The starting design is an antibody Fv set against a cupin domain protein from Micrococcaceae.

Target sequence: MHLTIAELDQMVAQEWAKASASNNGRSAIAVLKDGRLRHTLITLLTGCKMNDHEKPESATLQVLRGTIVVSWGGESKTIEHGGLYVLPDAIHNVVAIEDSAFLLTSLAG

Starting design: VH: QVQLQQSGAELVRPGASVTLSCKASGYIFTNSNMHWVKQTPVHGLEWIGTINAFSGDTAYNQKFKGKAILTAGKSSSTAYMELRSLTSEDSAVYYCTGPKSLLRYWGQGTLVTVSA VL: DVVMTQTPLSLPVSLGDQASISCRSSQSLDEVIIELFFHWYLQKPGQSPNLLIYKISDRASGVPDRFSGSGSGTDFTLKISRVEAEDLGVYFCSQLVRRPLTFGGGTKLEIK

Predicted complex (target, then binder):
Amino acid sequence: MHLTIAELDQMVAQEWAKASASNNGRSAIAVLKDGRLRHTLITLLTGCKMNDHEKPESATLQVLRGTIVVSWGGESKTIEHGGLYVLPDAIHNVVAIEDSAFLLTSLAG
Amino acid sequence: QVQLQQSGAELVRPGASVTLSCKASGYIFTNSNMHWVKQTPVHGLEWIGTINAFSGDTAYNQKFKGKAILTAGKSSSTAYMELRSLTSEDSAVYYCTGPKSLLRYWGQGTLVTVSA
Amino acid sequence: DVVMTQTPLSLPVSLGDQASISCRSSQSLDEVIIELFFHWYLQKPGQSPNLLIYKISDRASGVPDRFSGSGSGTDFTLKISRVEAEDLGVYFCSQLVRRPLTFGGGTKLEIK
């Protein structure tokens, strides 16, 4: 399967529209489910926060558009467009400081 | 250097419409939102709305919904704001500002004067 | 709406004085959120607003260390330890997360 840059951009725009219509400013869609491997496209609007009841898992985030701040235990990391971040096992939150789209890569259990 | 270059001053009649422009340079226009702000002596700085330059999605201050229409030309790296059905209450300096939610860079402002 | 109330509206000072400007929000916001989206701007005469302090306490590039910001909850403060002539203008606080985005009414810093 090959997603062109244009196709991925269309998915981002569509997911931002869904996030705008949602109560929590978030939308997610599976890009890939292959065995245990998951790629999930997540959009998060400015000022919206993620990590309500979901537990962190061994995973990566790559920011496709916008900027997010990942915070845990009094520490934080700002991840800008193009940045890839390896999520620690710690409980954390993600706040979008711009309208953001990021790719979560994870293993289903 | 990030620069936001706004269109020139407008002198218009009540009931008309005007479109203001804001040309961005020094960053990738589609990577960030663009914001519009009205400034008057009476009300100070008022946020009008925000456009996602990538998707075209907009958010408006309810006070300006129906008054202001935000659009963006991706290839020209230019944000636009149309002000409709102008009245004397619309006389103000209008700024574009961005990128990002930090509002680090501001255009030079466009004076709109609505005069009978 | 989150109303941002600044005091004083006008602040006359002598050069070298300390100045203090208060900004109060009408609603408390999530502590993580407000820290990321509360900023101060300075508009010098004849200019557009310029970012001065972001995220409550971080100085923007080129802003001298005589400027400091602090606050939490609904109460925020901007201090200038020794006012210089270049500091004159109107200071605005802001919250840039809860729609509508709002600015304080401004505090004009002027020389006596």

Every structure here, and every gain, loss or tie in binding, is a computational estimate rather than a measurement. Binder residues carry H: or L: for the heavy or light chain, and target residues have no prefix. Numbering is sequential along each chain and follows no antibody scheme.

The heavy chain makes mostly polar contacts. In CDR-H1, H:N31, H:S32 and H:N33 hydrogen-bond to R65, E98 and D99, respectively. In CDR-H3, H:K100 forms a salt bridge with E80, and H:S101 bonds to the backbone of I97. CDR-H2 rests H:N52 and H:F54 against the helix residue W16. The light chain covers a largely nonpolar strand surface, including V69, V95 and I97, with L:I33, L:L36 and L:F37, while L:D30 pairs with K49.

## Variant 1: L:I34→T + L:R98→H

L:I34→T + L:R98→H likely makes the Fv a looser binder than the starting design. Neither original residue, in CDR-L1 and CDR-L3 respectively, holds a steady contact with the target, and the variant cannot be placed reliably. The contacts therefore leave the loss unexplained. Both mutations are dropped.

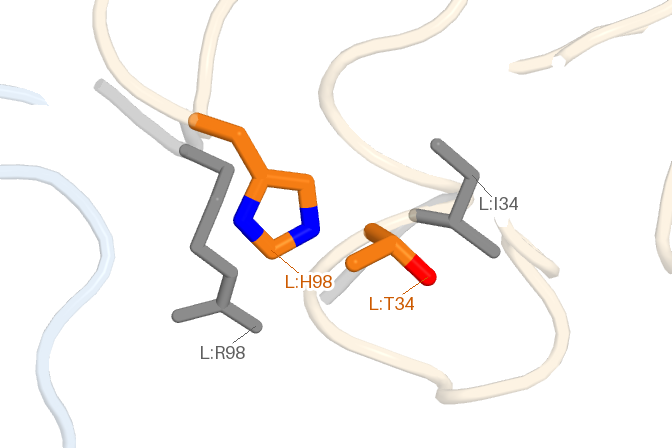
L:I34→T + L:R98→H, with no target residue near enough to draw; close-ups show old side chains in gray, new ones in orange and target residues in blue. In every panel, a dashed line is a polar contact in that particular model; the text goes by what most predictions agree on, which may be fewer bonds.

## Variant 2: L:V32→I + L:R98→H

The predicted effect of L:V32→I + L:R98→H is to reduce binding relative to the starting design. L:V32, in CDR-L1, only grazes N93 and V95. Isoleucine adds a carbon, but without a dependable model of the complex we cannot tell where it goes or which mutation is costly. The starting design stays.

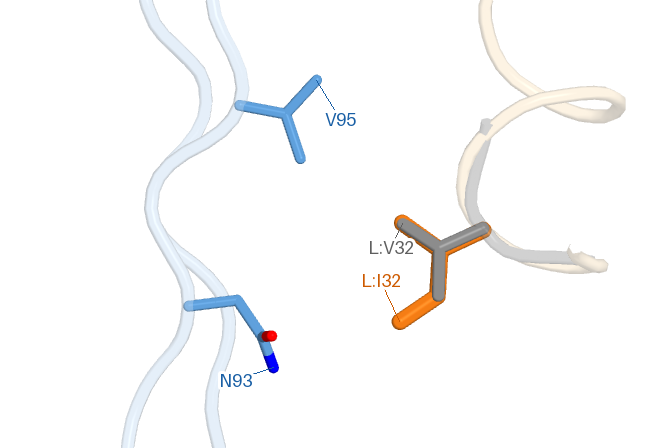
L:V32→I beside N93 and V95.

## Variant 3: L:V32→I + L:P100→R

According to the prediction, L:V32→I + L:P100→R makes the binder far better at holding the target than the starting design. Little changes at the mutated sites: L:I32 brushes K49 as well as N93 and V95, and L:R100 in CDR-L3, like the proline before it, has no steady target contact.

Elsewhere, L:D30 gains packing against K49, L:F37 against V95 and L:L96 against T46, while H:F54 leaves V12 and L:V97 leaves G47. Proline restricts the backbone, so replacing it may let CDR-L3 settle differently, although neither mutation is tested alone. Both are carried forward in the best design so far.

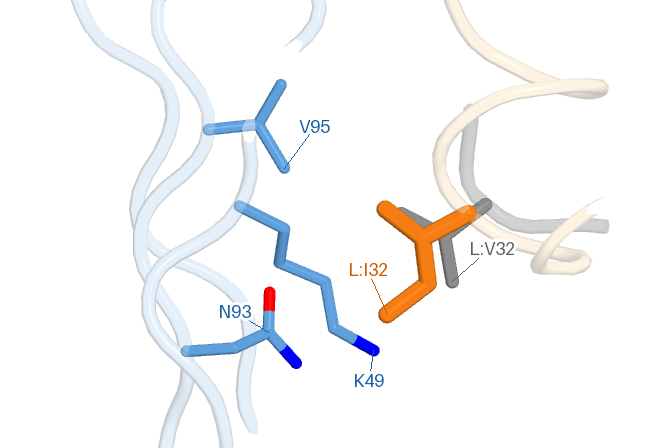
L:V32→I beside K49, N93 and V95.

## Variant 4: H:F54→I + L:R99→Y

Consider H:F54→I + L:R99→Y. Predicted binding is greatly diminished. In the best design so far, H:F54 lies against D9, W16 and R65. L:R99, in CDR-L3, hydrogen-bonds to S20, rests on L45 and T46, pairs backbones with T46 and forms a salt bridge with D99.

The variant yields no trustworthy pose. Isoleucine lacks the flat ring and tyrosine lacks the positive charge, so either could contribute. Neither is kept.

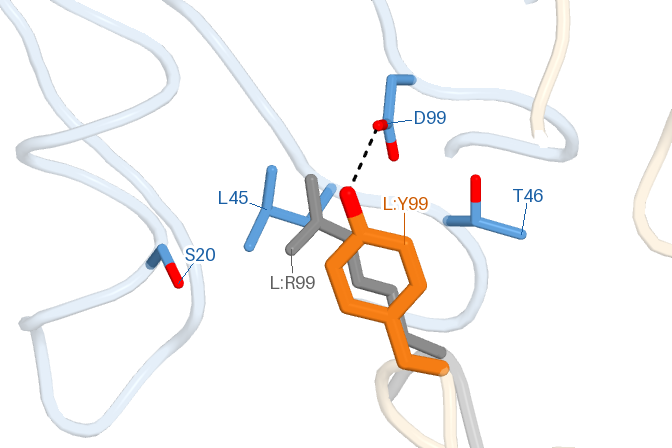
L:R99→Y with S20, L45, T46 and D99.

## Variant 5: H:N33→V + L:R98→D

Computed binding by H:N33→V + L:R98→D trails that of the best design so far. H:N33 bonds to D99 and, through its own backbone, to E98, whereas valine merely skims D99. L:R98, without a steady partner at the start, now bonds to the backbones of S22, N23 and G47 and leans on C48. Aspartate retains only the backbone bond with G47.

Lost hydrogen bonds at either site plausibly outweigh a new salt bridge from H:K100 to E98. The pair is set aside.

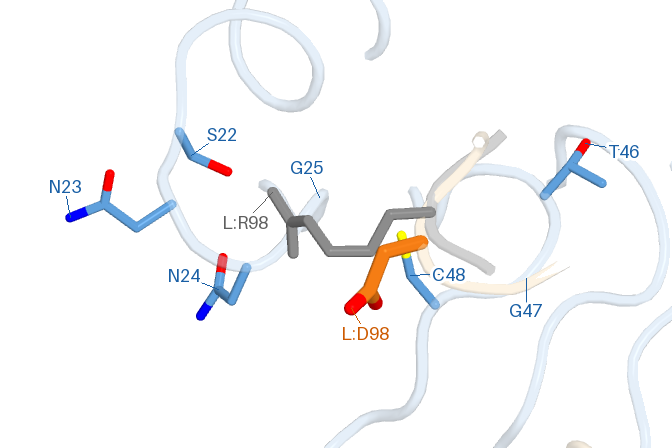
L:R98→D near the S22 to G25 loop, G47 and C48.

## Variant 6: L:L36→A + L:L96→F

L:L36→A + L:L96→F likely gives a looser binder than the best design so far. L:L36 covers V69 and V95, but the much shorter alanine only brushes I97. In CDR-L3, L:F96 meets T46 just as leucine does.

The neighbors adjust: L:I32 gains V95, L:F37 trades V95 for T46, and L:R98 loses C48. H:K100 also bridges to E98. Poorer coverage of the nonpolar patch is a reasonable explanation, though the added ring may share responsibility. Both mutations are discarded.

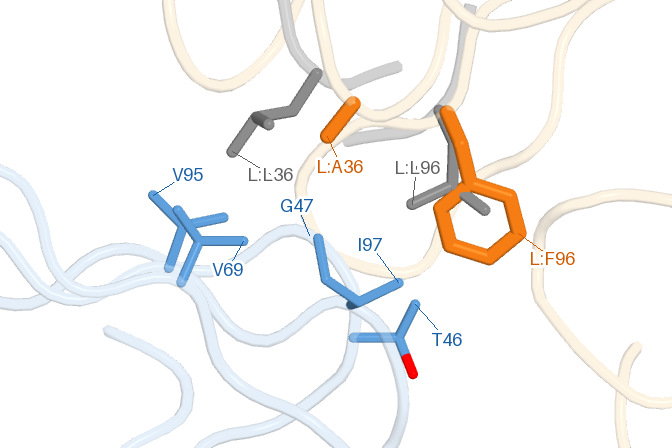
L:L36→A + L:L96→F with T46, G47, V69, V95 and I97.

## Variant 7: L:F37→Q + L:R99→K

The modelled effect of L:F37→Q + L:R99→K is to reduce binding sharply. L:F37 sits against G47, V95 and I97, a surface that offers little to a polar amide. Lysine keeps the charge of L:R99 but lacks the broad guanidinium group suited to engaging S20 and D99 together. These remain chemical inferences, because the variant's position on the target is uncertain. The best design so far is unchanged.

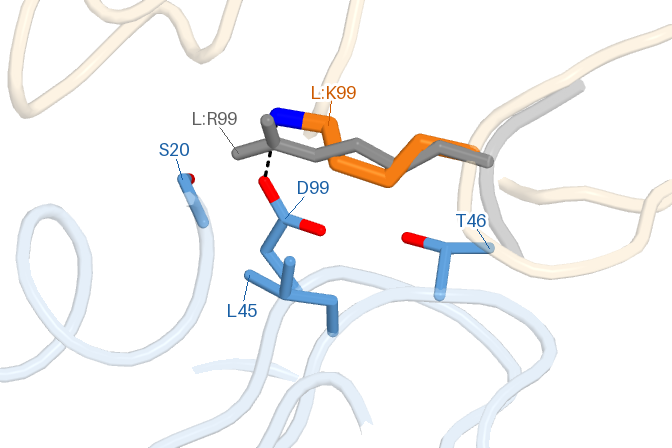
L:R99→K with S20, L45, T46 and D99.

## Variant 8: L:R98→H

According to the prediction, L:R98→H leaves the binder about as good at holding the target as the best design so far. Histidine gives up the bonds to S22 and N23 but preserves the backbone bond with G47 and the packing against C48. H:N33 gains a bond to T46.

This suggests that the arginine's reach to the loop is dispensable here. The same mutation appears in variants 1 and 2, but with other partners and in a different background, so this result does not settle their cause. It is not adopted.

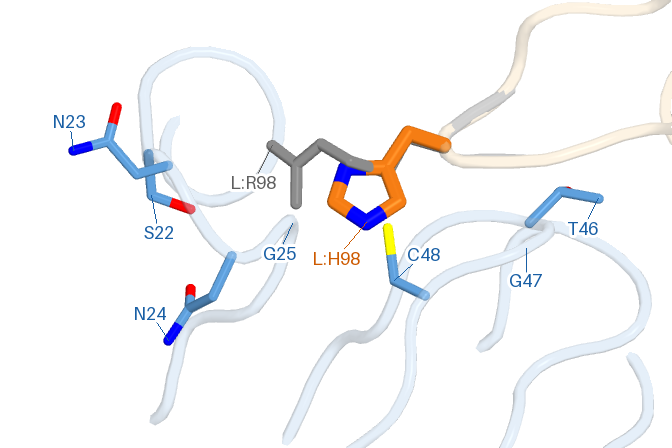
L:R98→H near S22, N23, G47 and C48.

## Variant 9: H:I28→H + H:N52→I

Here we examine H:I28→H + H:N52→I. Expected binding falls far below that of the best design so far. Neither residue at H:28, in CDR-H1, makes steady contact. H:N52 rests on W16 and hydrogen-bonds to D99, while isoleucine loses both interactions and puts hydrocarbon against D99.

The bonds from H:N33 to D99 and H:D57 to S20 also vanish, although H:K100 gains a bridge to E98. Covering a carboxylate while removing its hydrogen-bond partners is generally costly and may explain the drop. Neither mutation is retained.

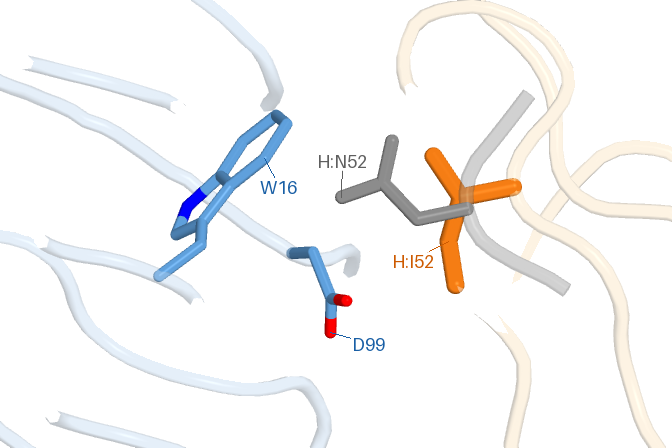
H:N52→I beside W16 and D99.

## Variant 10: H:S55→E + L:R98→E

Predicted binding by H:S55→E + L:R98→E lags far behind the best design so far. H:S55, in CDR-H2, fits against A13 and W16, and glutamate keeps only W16. L:E98 holds G47 and C48 but loses S22 and N23, and H:N33 gains a bond to T46.

Histidine at L:98 shows that same pattern with little predicted effect, so the lost loop bonds seem an insufficient explanation. Added negative charge at either site, or greater bulk beside the helix, may matter more. The variant is dropped.

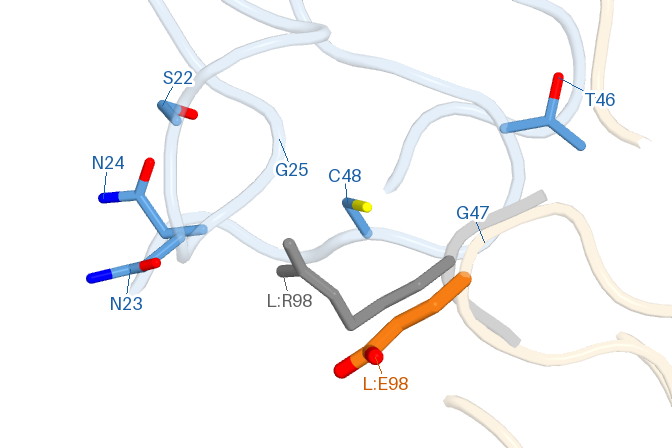
L:R98→E near S22, N23, G47 and C48.

## Variant 11: H:S101→M + L:R99→L

H:S101→M + L:R99→L likely makes a far looser binder than the best design so far. Methionine keeps the serine's packing against I97 and adds T46. Leucine preserves the arginine's contacts with L45 and T46, backbone bond included, but can neither bond to S20 nor pair with D99. H:D57 also loses S20, while H:N33 gains T46.

Since the packing survives, the missing polar tip of L:R99 is the leading suspect, although methionine's effect is not isolated. Neither mutation goes forward.

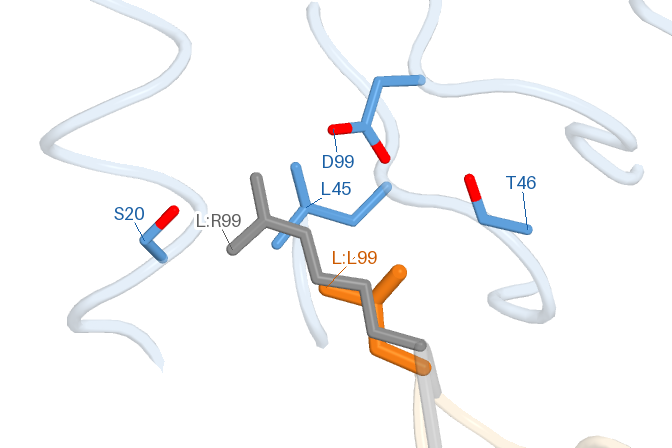
L:R99→L with S20, L45, T46 and D99.

## Variant 12: H:N33→D + H:N52→M

The computed effect of H:N33→D + H:N52→M is a large reduction in binding. Both asparagines hydrogen-bond to D99. Aspartate instead brings a negative charge close to that acid, and methionine lies against W16 and D99 with no donor to offer.

H:K100 gains a salt bridge with E98, but repulsion and lost hydrogen bonds probably dominate. Asparagine and aspartate have similar shapes, yet only the amide is a good donor to a carboxylate. The best design so far stands.

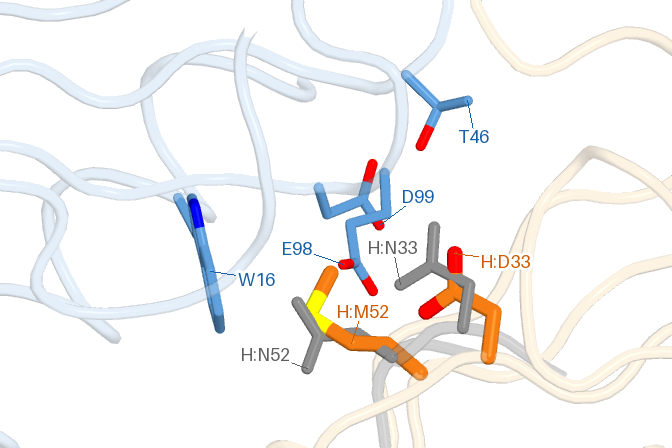
H:N33→D + H:N52→M with W16, T46, E98 and D99.

## Variant 13: H:R104→Q

According to the prediction, H:R104→Q makes the binder better at holding the target than the best design so far. This CDR-H3 position has no steady target contact before or after. Elsewhere, H:S32 gains packing against E98, H:N33 adds a bond to the backbone of D99, and H:S101 bonds to T46.

As the only mutation, it earns the credit, and its action appears indirect, perhaps through the seating of the heavy-chain loops. It joins L:V32→I + L:P100→R in the best design so far.

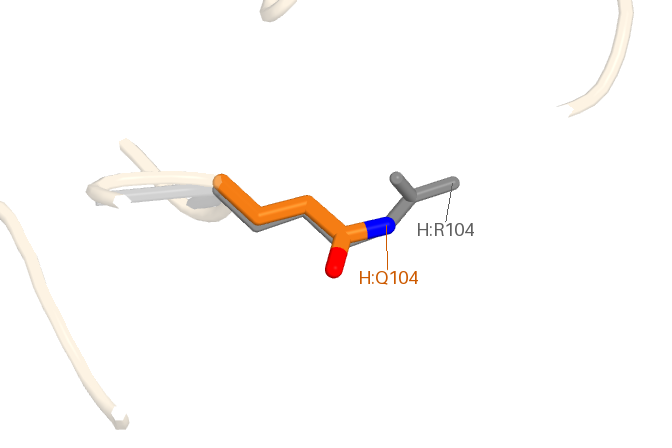
H:R104→Q, with no target residue close enough to draw.

## Variant 14: H:N33→T + H:S55→W

Take H:N33→T + H:S55→W. Modelled binding is much diminished relative to the best design so far. Threonine bonds to E98 but loses the asparagine's hold on D99. Tryptophan meets R65 rather than W16, the serine's partner.

Around them, packing is lost between H:N52 and W16, H:F54 and D9, and H:S32 and E98, while H:D57 gains W16 and H:K100 engages E98 more fully. The large ring may displace CDR-H2, compounding the loss at D99. Both mutations are rejected.

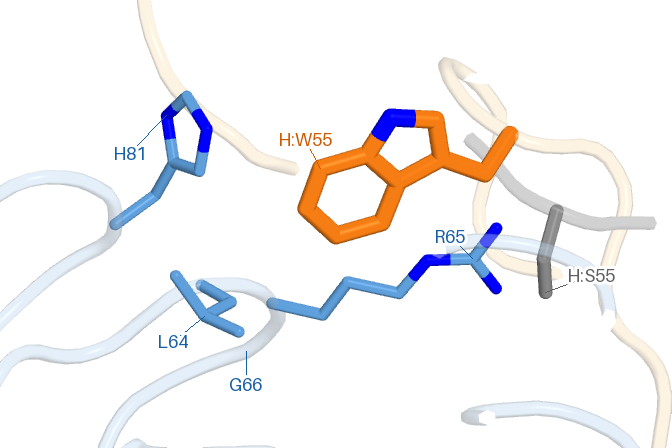
H:S55→W near L64, R65, G66 and H81, with the old binder laid onto the new pose.

## Variant 15: L:L36→P

Expected binding by L:L36→P trails that of the best design so far. Proline contacts I97 in place of V69 and V95. Across the interface, H:S32 loses E98 and H:N33 loses part of its contact with D99, while H:N31, H:F54 and H:K100 gain contacts with R65, V12 and E98, respectively.

Like alanine, proline gives up the valine patch, suggesting that leucine's reach matters. It may also constrain CDR-L1. Leucine stays.

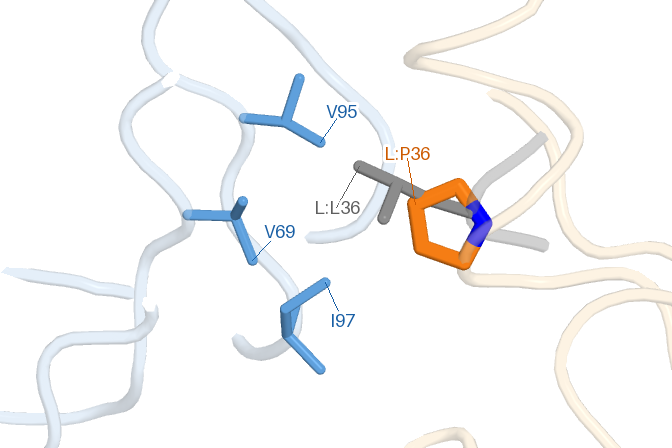
L:L36→P with V69, V95 and I97.

## Variant 16: H:F54→H

H:F54→H likely makes the binder neither tighter nor looser than the best design so far. Histidine preserves the packing against D9, W16 and R65 and adds hydrogen bonds to R65 and the backbone of D9. Meanwhile, H:K100 loses its salt bridge with E80.

Another flat ring seems to fit here, with its new bonds perhaps offset by the lost bridge or the cost of shedding water. The mutation is not carried forward.

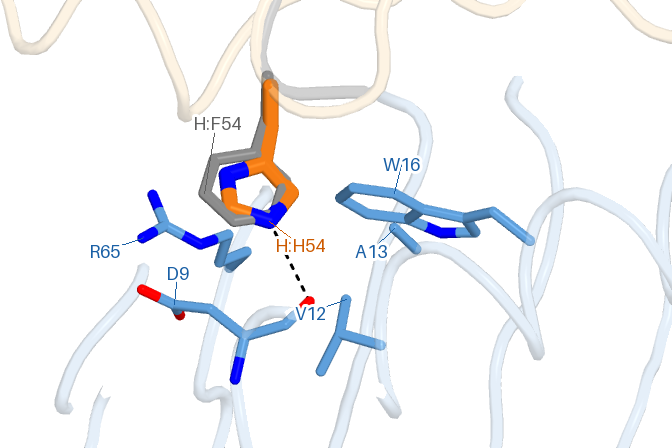
H:F54→H with D9, V12, A13, W16 and R65.

## What the target favors

The best design overall carries L:V32→I + L:P100→R + H:R104→Q. It is predicted to bind far better than the start, and its interface is modelled with confidence.

Final design: VH: QVQLQQSGAELVRPGASVTLSCKASGYIFTNSNMHWVKQTPVHGLEWIGTINAFSGDTAYNQKFKGKAILTAGKSSSTAYMELRSLTSEDSAVYYCTGPKSLLQYWGQGTLVTVSA VL: DVVMTQTPLSLPVSLGDQASISCRSSQSLDEIIIELFFHWYLQKPGQSPNLLIYKISDRASGVPDRFSGSGSGTDFTLKISRVEAEDLGVYFCSQLVRRRLTFGGGTKLEIK

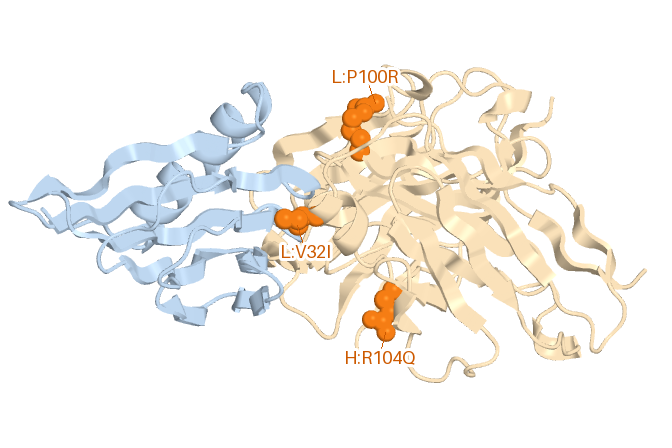
The final complex, with the target in pale blue, the binder in pale orange and side chains that differ from the start as orange spheres.

The predictions favor surrounding D99 with hydrogen-bond donors and positive charge, supplied by asparagines at H:33 and H:52 and arginine at L:99. Every variant that changes one of these fares worse, although each carries two mutations.

On the patch formed by V69, V95 and I97, they favor substantial hydrophobic side chains: leucine at L:36 and, less directly established, phenylalanine at L:37. Beside W16, a flat ring at H:54 appears suitable, whether phenylalanine or histidine, along with a small residue at H:55. L:98 pairs backbones with G47 and accepts arginine or histidine in the improved background. Positions with little direct contact count too, with glutamine preferred at H:104 and L:I32 and L:R100 favored together.

The predictions argue against acidic or nonpolar replacements for the partners of D99 and against shortening L:L36. More tentatively, they also discourage bulk at H:55 and negative charge at L:98.